# Nanobody substitutions at the interface with a muconolactone isomerase domain-containing protein

The target was a muconolactone isomerase domain-containing protein from Bacteroidota.

Target sequence: MKRIIVDIVSNLDAIPNLQDLLPLEFAASLALKEKGVLENLFTKEDRMGAVLIFQDLELEQAKDAVSKLPLFDYFEKVEYFEVSKHF

Starting nanobody, numbered sequentially rather than by an antibody scheme: QVQLQESGGGLVQAGGSLRLSCAVSGSTFGIASLDWYRQAPGKQRELVASLLVYGFINYADSVKGRFTITRDNAKNTVYLQMNSLKPEDTAVYYCHAAKVDVDDIPKTYDYWGQGTQVTVSS

Backbone model:
């Protein structure tokens, strides 16, 4: 089954107004989860970003979803990997 | 609905310690932060400490190194450990929750406890 892995590099501790923005990011991520297209969200243990796993989306749809995340302007780098899930 | 109930306030000597508790009940899905605010007489309510989703913690500069916010998920309780208390810490302390609405972003809902008085004597 097809998945899209998204590797986000950001310095979460350096984001201004994180108090205000993080709840909105959380809500947007939950909305994607409720739609069934966001399978997993991981925050990196070094606080330098996140990893998202999308399902049932094409690459351009995943890029569009990521671009609409409230923290998108603070992402230093975003990489996309189209992968096949075997188990 | 989220219900918040503070406890642990009281009178304490300067330099002393106090631990506030906030029992969290009701519908907790979508809570994005659990917070402590305080309001001293004649002042605006100010953020003291915030426990955000994904483990992010923020403190007001005036309490950094003296206050610690923690959560016990098994008890659905948020704590504020207050050490090295000063007379300027005298205030009513409020527990607060911010809850998101996934169907109406960016709408959030605020829930407040009734507050607990902390009085720090010289």
């Amino acid at each position: 089954m097809k998945r899209i892995i998204v590797d986000i590099v950001s310095n979460l501790d350096a984001i201004p107004n994180l108090q205000d923005l993080l709840p909105l990011e959380f809500a947007a991520s939950l909305a994607l989860k409720e739609k069934g297209v966001l399978e997993n969200l991981f925050t990196k243990e070094d606080r330098m970003g996140a990893v998202l796993i999308f399902q049932d989306l094409e690459l351009e749809q995943a890029k569009d979803a990521v671009s609409k995340l409230p923290l998108f302007d603070y992402f230093e780098k975003v990489e996309y990997f189209e992968v096949s899930k075997h188990f | 609905q989220v219900q918040l109930q503070e406890s642990g306030g009281g009178l304490v000597q300067a330099g002393g310690s106090l631990r506030l508790s906030c029992a969290v009940s009701g519908s907790t899905f979508g809570i994005a932060s659990l917070d402590w605010y305080r309001q001293a007489p004649g002042k605006q309510r100010e953020l003291v400490a915030s426990l955000l989703v994904y483990g992010f913690i923020n403190y007001a500069d005036s309490v950094k190194g003296r206050f610690t916010i923690t959560r016990d998920n098994a008890k659905n309780t948020v704590y504020l450990q207050m050490n090295s208390l000063k007379p300027e810490d005298t205030a009513v302390y409020y527990c607060h929750a911010a809850k998101v609405d996934v169907d109406d972003i960016p709408k959030t809902y605020d829930y407040w406890g009734q507050g607990t008085q902390v009085t720090v004597s010289s």

Binding was never measured; all structures and effects described here were computed predictions.

## CDR2 and its neighbors around target L22 and F26

The starting nanobody served as the first template. The substitution L52M replaced a CDR2 leucine that lay against target Q19, L22 and P23. Predicted binding was essentially unchanged, and the template was kept. The methionine reached Q19 and L22 but not P23, so a flexible nonpolar side chain of similar size appeared to be an adequate stand-in.

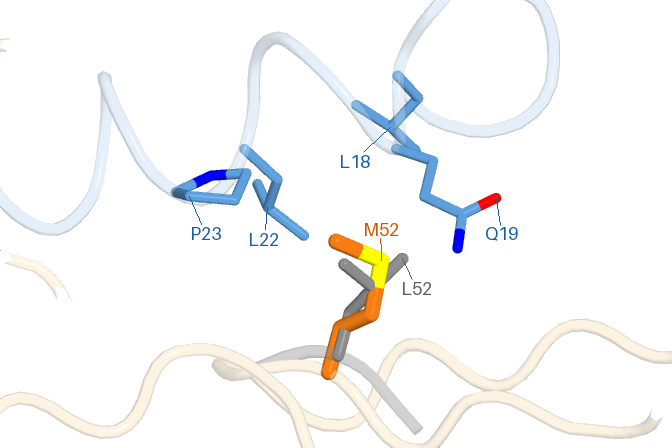
L52M is shown with target L18, Q19, L22 and P23, with the old side chain in gray, the new one in orange and the target residues in blue. The close-ups each come from a single predicted structure, whose polar contacts are dashed; the text follows the consensus of the predictions, so the two can differ.

A32F+G55W enlarged a CDR1 alanine that rested on target P23 and F26 and a CDR2 glycine that grazed target R47. The pair was predicted to impair binding severely and was dropped. No reliable complex emerged. A ring may not have fitted in the alanine's space, or CDR2 may have needed the backbone freedom of glycine.

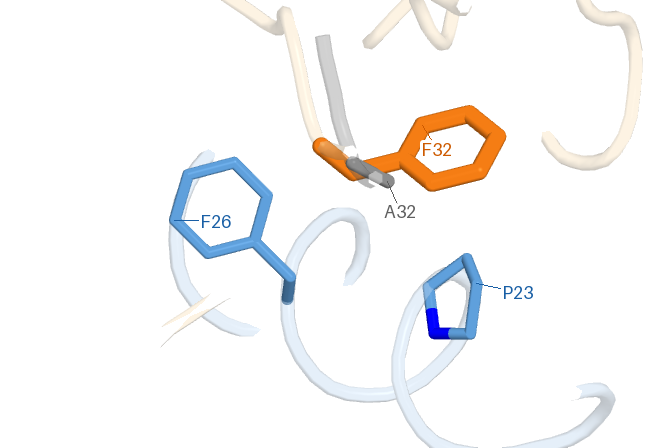
A32F is shown beside target P23 and F26.

V53L added one carbon to a CDR2 valine in contact with target L22 and F26. Predicted binding was greatly impaired, and the valine stayed. The mutant could not be placed with confidence, but the result suggested that this spot suited a short side chain, branched near the backbone, and that hydrophobicity alone was not enough.

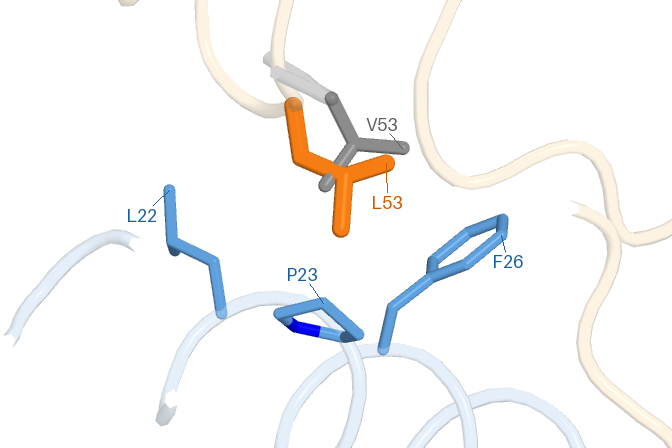
V53L is shown with target L22, P23 and F26.

Y54L replaced the CDR2 tyrosine that spanned target L22 and F26 in a helix and L41 and T43 in a strand. It was predicted to impair binding strongly and was rejected. The binding mode became uncertain, possibly because leucine lacked the reach and flat face needed to bridge helix and strand.

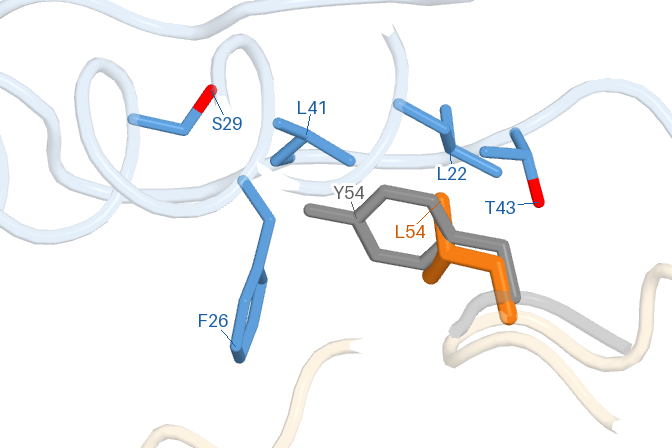
Y54L is overlaid on the template's pose, with target L22, F26, L41 and T43.

D35Y+Y54S+V100W altered all three binder loops. Besides the bridging tyrosine, it replaced D35 of CDR1, in marginal contact with target Q19, and V100 of CDR3, which sat on target P23, F26 and A27. A large impairment of binding was predicted, and the template stood. No dependable pose was available. Loss of the ring at 54 was a plausible cause, though either added aromatic could also have crowded the helix.

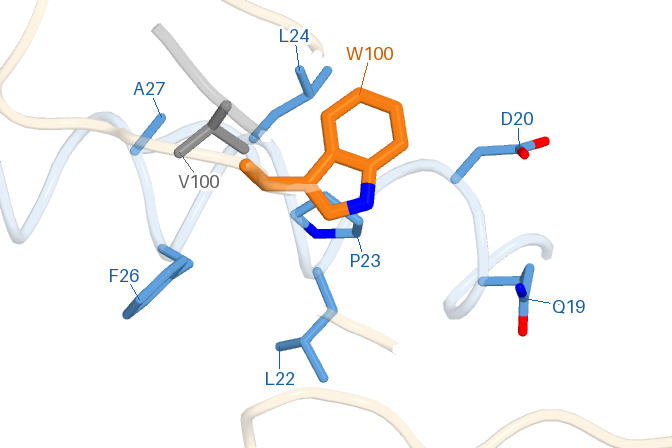
V100W is overlaid on the template's pose, near target P23, F26 and A27.

## The three loops along the target helix

In CDR1, T28I+F29S changed a threonine with no consistent target contact and a phenylalanine that brushed target L30 and E34. This mutant was predicted to impair binding severely and was set aside. It had no well-defined bound position, and the sparse original contacts did not explain so large an effect. The shape of the loop may have been disturbed.

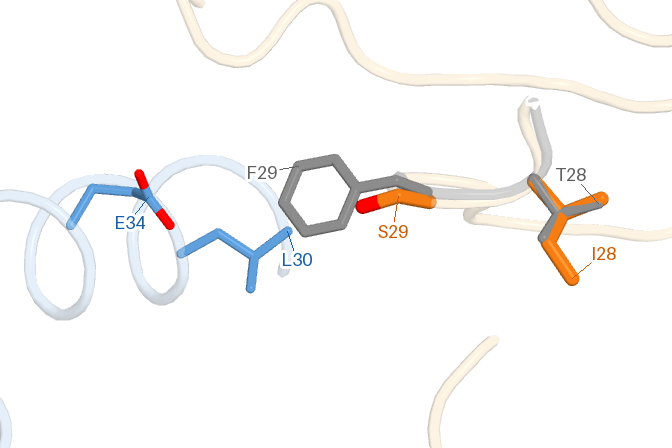
T28I+F29S is overlaid on the template's pose, with target L30 and E34.

Y54K+V102H exchanged the bridging tyrosine together with a CDR3 valine that leaned on target L30 and A31. Binding was predicted to be greatly impaired, so neither substitution was kept. New contacts could not be assigned. A lysine charge would probably have been costly on the largely nonpolar patch under position 54, but the histidine's share was unknown.

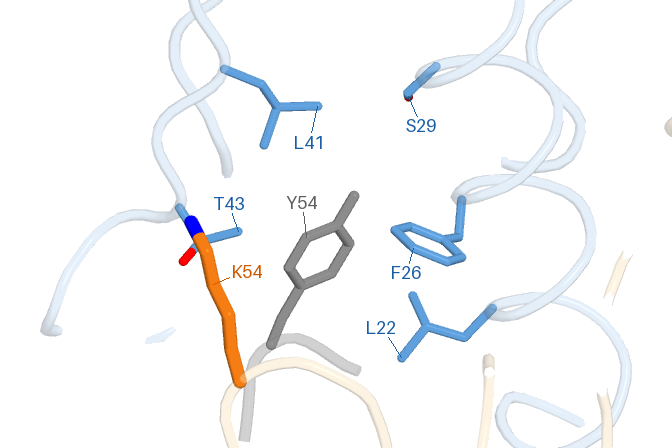
Y54K is overlaid on the template's pose, among target L22, F26, L41 and T43.

G30L+F56D replaced a CDR1 glycine lightly touching target F26 and L30 and a CDR2 phenylalanine set against target L12, L18, L22 and R47. It was predicted to impair binding sharply and was discarded. The complex was too uncertain to interpret. Aspartate could in principle pair with an arginine, but it likely suited the surrounding leucines poorly, and the larger residue at binder position 30 may also have strained CDR1.

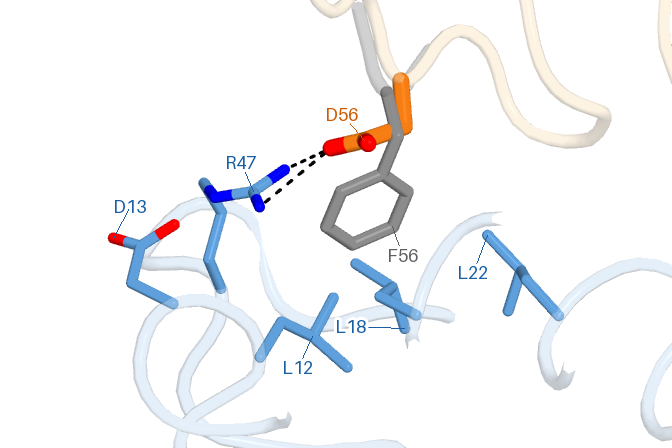
F56D is shown with target L12, L18, L22 and R47.

L52V+I105F shortened the binder leucine over target Q19, L22 and P23 and enlarged a CDR3 isoleucine that met target A27. Together they were predicted to impair binding heavily, leaving the template in place. No trustworthy pose was found. Valine may have been too short, or phenylalanine too bulky.

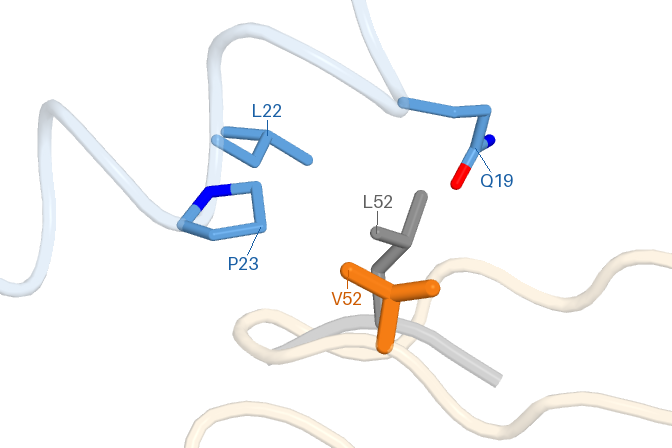
L52V is shown next to target Q19, L22 and P23.

Y54V placed a small branched residue where the binder's tyrosine covered target L22, F26, L41 and T43. Predicted binding was severely impaired, and the tyrosine was retained. As with leucine, the nanobody had no clear orientation, which strengthened the inference that an aliphatic side chain could not do the ring's job.

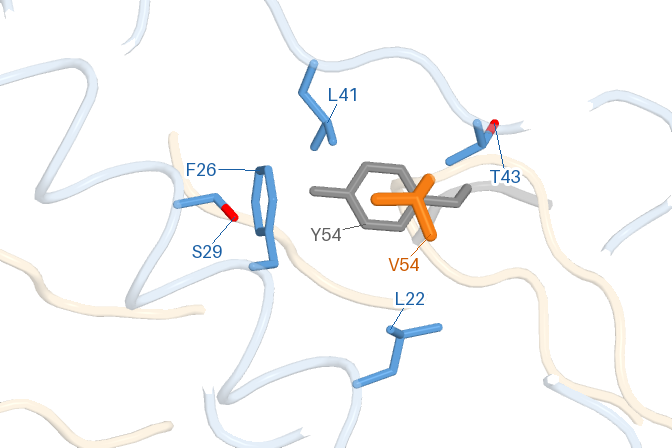
Y54V is shown among target L22, F26, L41 and T43.

L52F put an aromatic ring in place of the binder leucine contacting target Q19, L22 and P23. It had no appreciable effect on predicted binding and was not adopted. The ring touched Q19 and L22, while binder V53 and Y54 lost contact with target L22 and binder F29 settled onto target L30. Position 52 seemed to accept a larger nonpolar residue, with gains and losses elsewhere roughly cancelling.

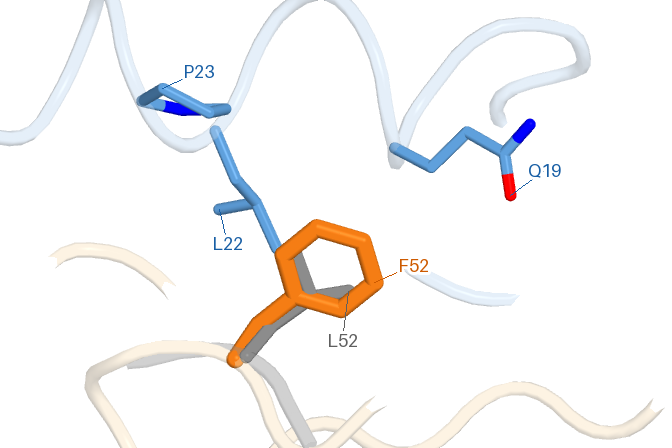
L52F is shown against target Q19, L22 and P23.

## CDR3 and CDR1 around target L30 and E34

In CDR3, V102P+D103E replaced the valine on target L30 and A31 and an aspartate that made no lasting target contact. The pair was predicted to improve binding and became the template. P102 kept the valine's partners and also reached target E34, while binder L52 slipped off target P23. E103 lay near the like charge of E34, which is normally unfavorable. The proline's wider contact or stiffer backbone may have outweighed this, although neither substitution was tested alone.

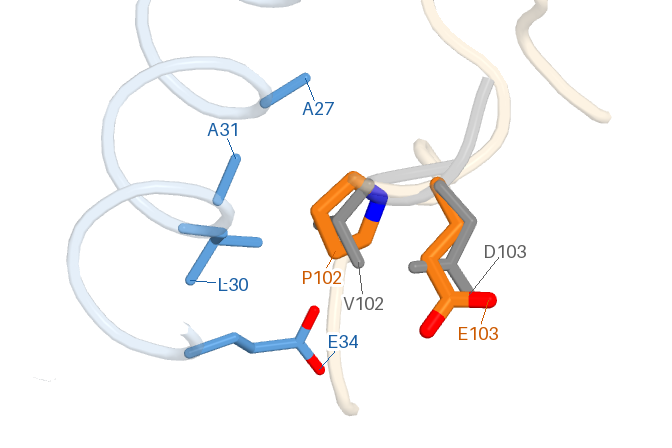
V102P+D103E is shown with target A27, L30, A31 and E34.

F29Y added a hydroxyl to the CDR1 phenylalanine, which in this template rested on target L30. An improvement in binding was predicted, and the substitution was carried forward. The tyrosine stayed on L30, contacted target E34 and formed a hydrogen bond to it. The gain probably came from giving the carboxylate a donor while preserving the ring's nonpolar contact.

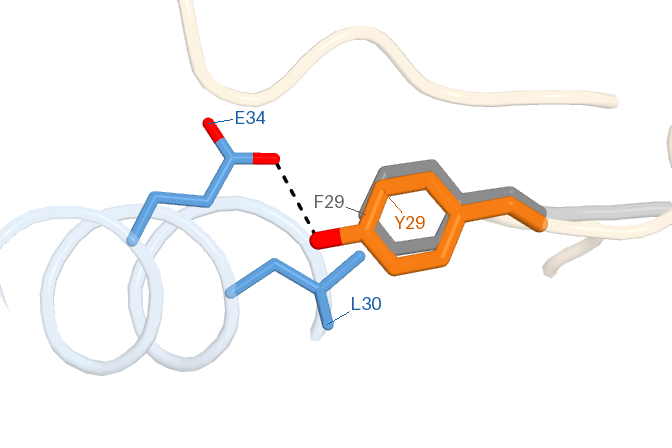
F29Y is shown beside target L30 and E34.

## The helical face and its flanks

L52M+F56Y+P106Y changed binder L52, then on target Q19 and L22; F56, on target L12, L18, L22 and R47; and P106, which only skimmed target L24. The triple mutant was predicted to improve binding and took over as the template. M52 added target P23 to the leucine's contacts, and Y106 lay firmly against L24. Y56 kept only L18 and L22, and binder Y54 lost target F26. Better coverage of P23 and L24 may have outweighed these losses. L52M alone had been neutral in the starting template, and the gain could not be assigned to any one substitution.

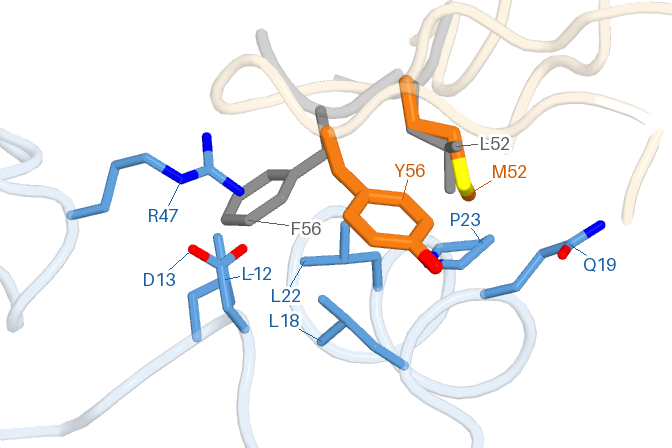
L52M and F56Y are shown with target L12, L18, Q19, L22, P23 and R47.

G30T+Y54I replaced the binder glycine at the edge of target F26 and L30 and the tyrosine that now lay on target L22, L41 and T43. It was predicted to impair binding greatly and was rejected. No bound arrangement was reliable. The result matched the other mutants lacking the ring at 54, though loss of the glycine may have contributed.

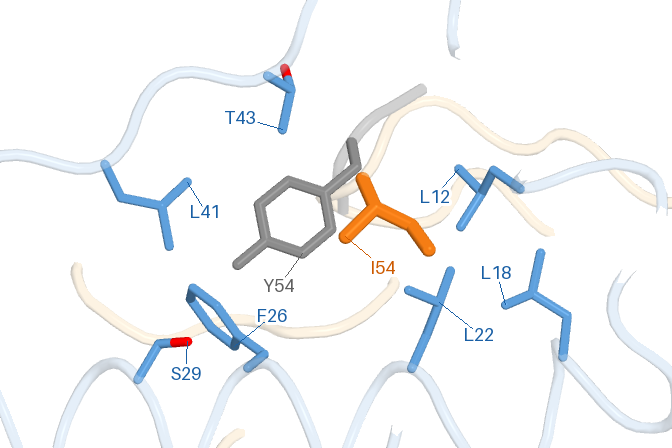
Y54I is overlaid on the template's pose, with target L22, F26, L41 and T43.

Y29R+A32Y+I105F exchanged the binder tyrosine that touched target L30 and hydrogen-bonded to E34, the alanine on target P23, and the isoleucine on target A27 and A28. Predicted binding was strongly impaired, and the template was retained. R29 formed a salt bridge with E34 but left L30, Y32 contacted target P23 and F26, and F105 kept the isoleucine's partners. Elsewhere binder Y54 regained target F26, but binder N58 lost its hydrogen bond to target Q19, V100 lost target P23, and P102 lost target A31. The bulkier residues may have shifted the nanobody on the helix, at a cost the salt bridge did not repay.

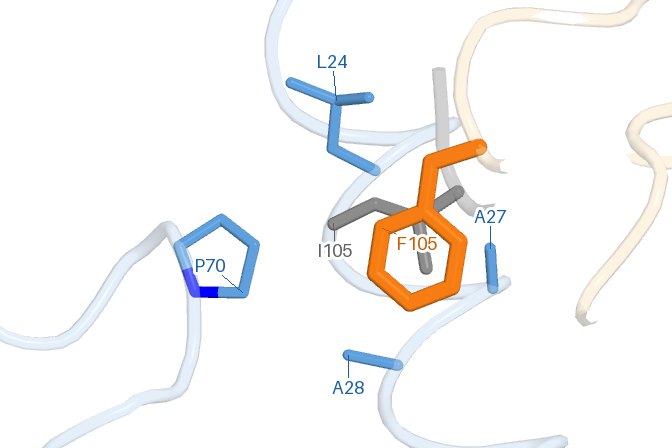
I105F is shown with target L24, A27, A28 and P70.

## The interface as a whole

The best design was F29Y+L52M+F56Y+V102P+D103E+P106Y. It was predicted to bind far better than the starting nanobody, and its interface was modelled with confidence.

Final sequence: QVQLQESGGGLVQAGGSLRLSCAVSGSTYGIASLDWYRQAPGKQRELVASLMVYGYINYADSVKGRFTITRDNAKNTVYLQMNSLKPEDTAVYYCHAAKVDPEDIYKTYDYWGQGTQVTVSS

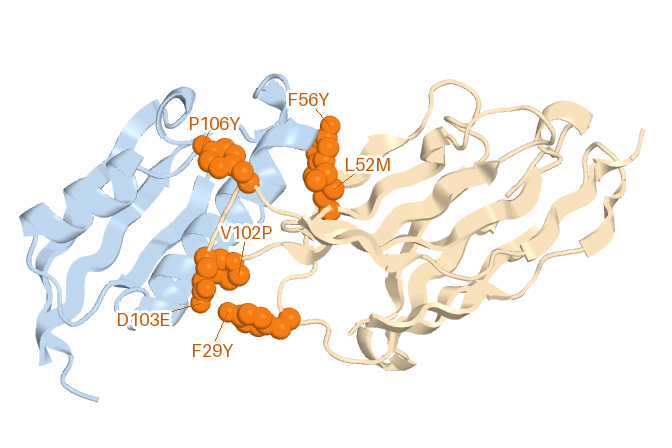
The final complex is shown with the target in pale blue, the binder in pale orange and the side chains that differ from the start as orange spheres.

The predictions favored a close, mostly nonpolar fit along the target's helical face from L18 to A31, with a hydrogen bond near each end: binder N58 to target Q19, and binder Y29 to target E34. In the binder's CDR2 they favored valine at 53, tyrosine at 54 to bridge helix and strand, an aromatic residue at 56, and a sizeable nonpolar residue at 52, where leucine, methionine and phenylalanine were comparable. Binder A32, V100 and I105 covered the middle of the helix with aliphatic side chains. Proline at 102 and tyrosine at 106 extended that coverage, though each was favored only as part of a combination.

The clearest substitutions to avoid were V53L, Y54L and Y54V, each of which greatly impaired predicted binding on its own. The predictions also disfavored mutants with aromatics at binder positions 32, 100 or 105, a charge at 54 or 56, no ring at 29, or a replacement for glycine at 30 or 55, but that evidence came only from combined substitutions.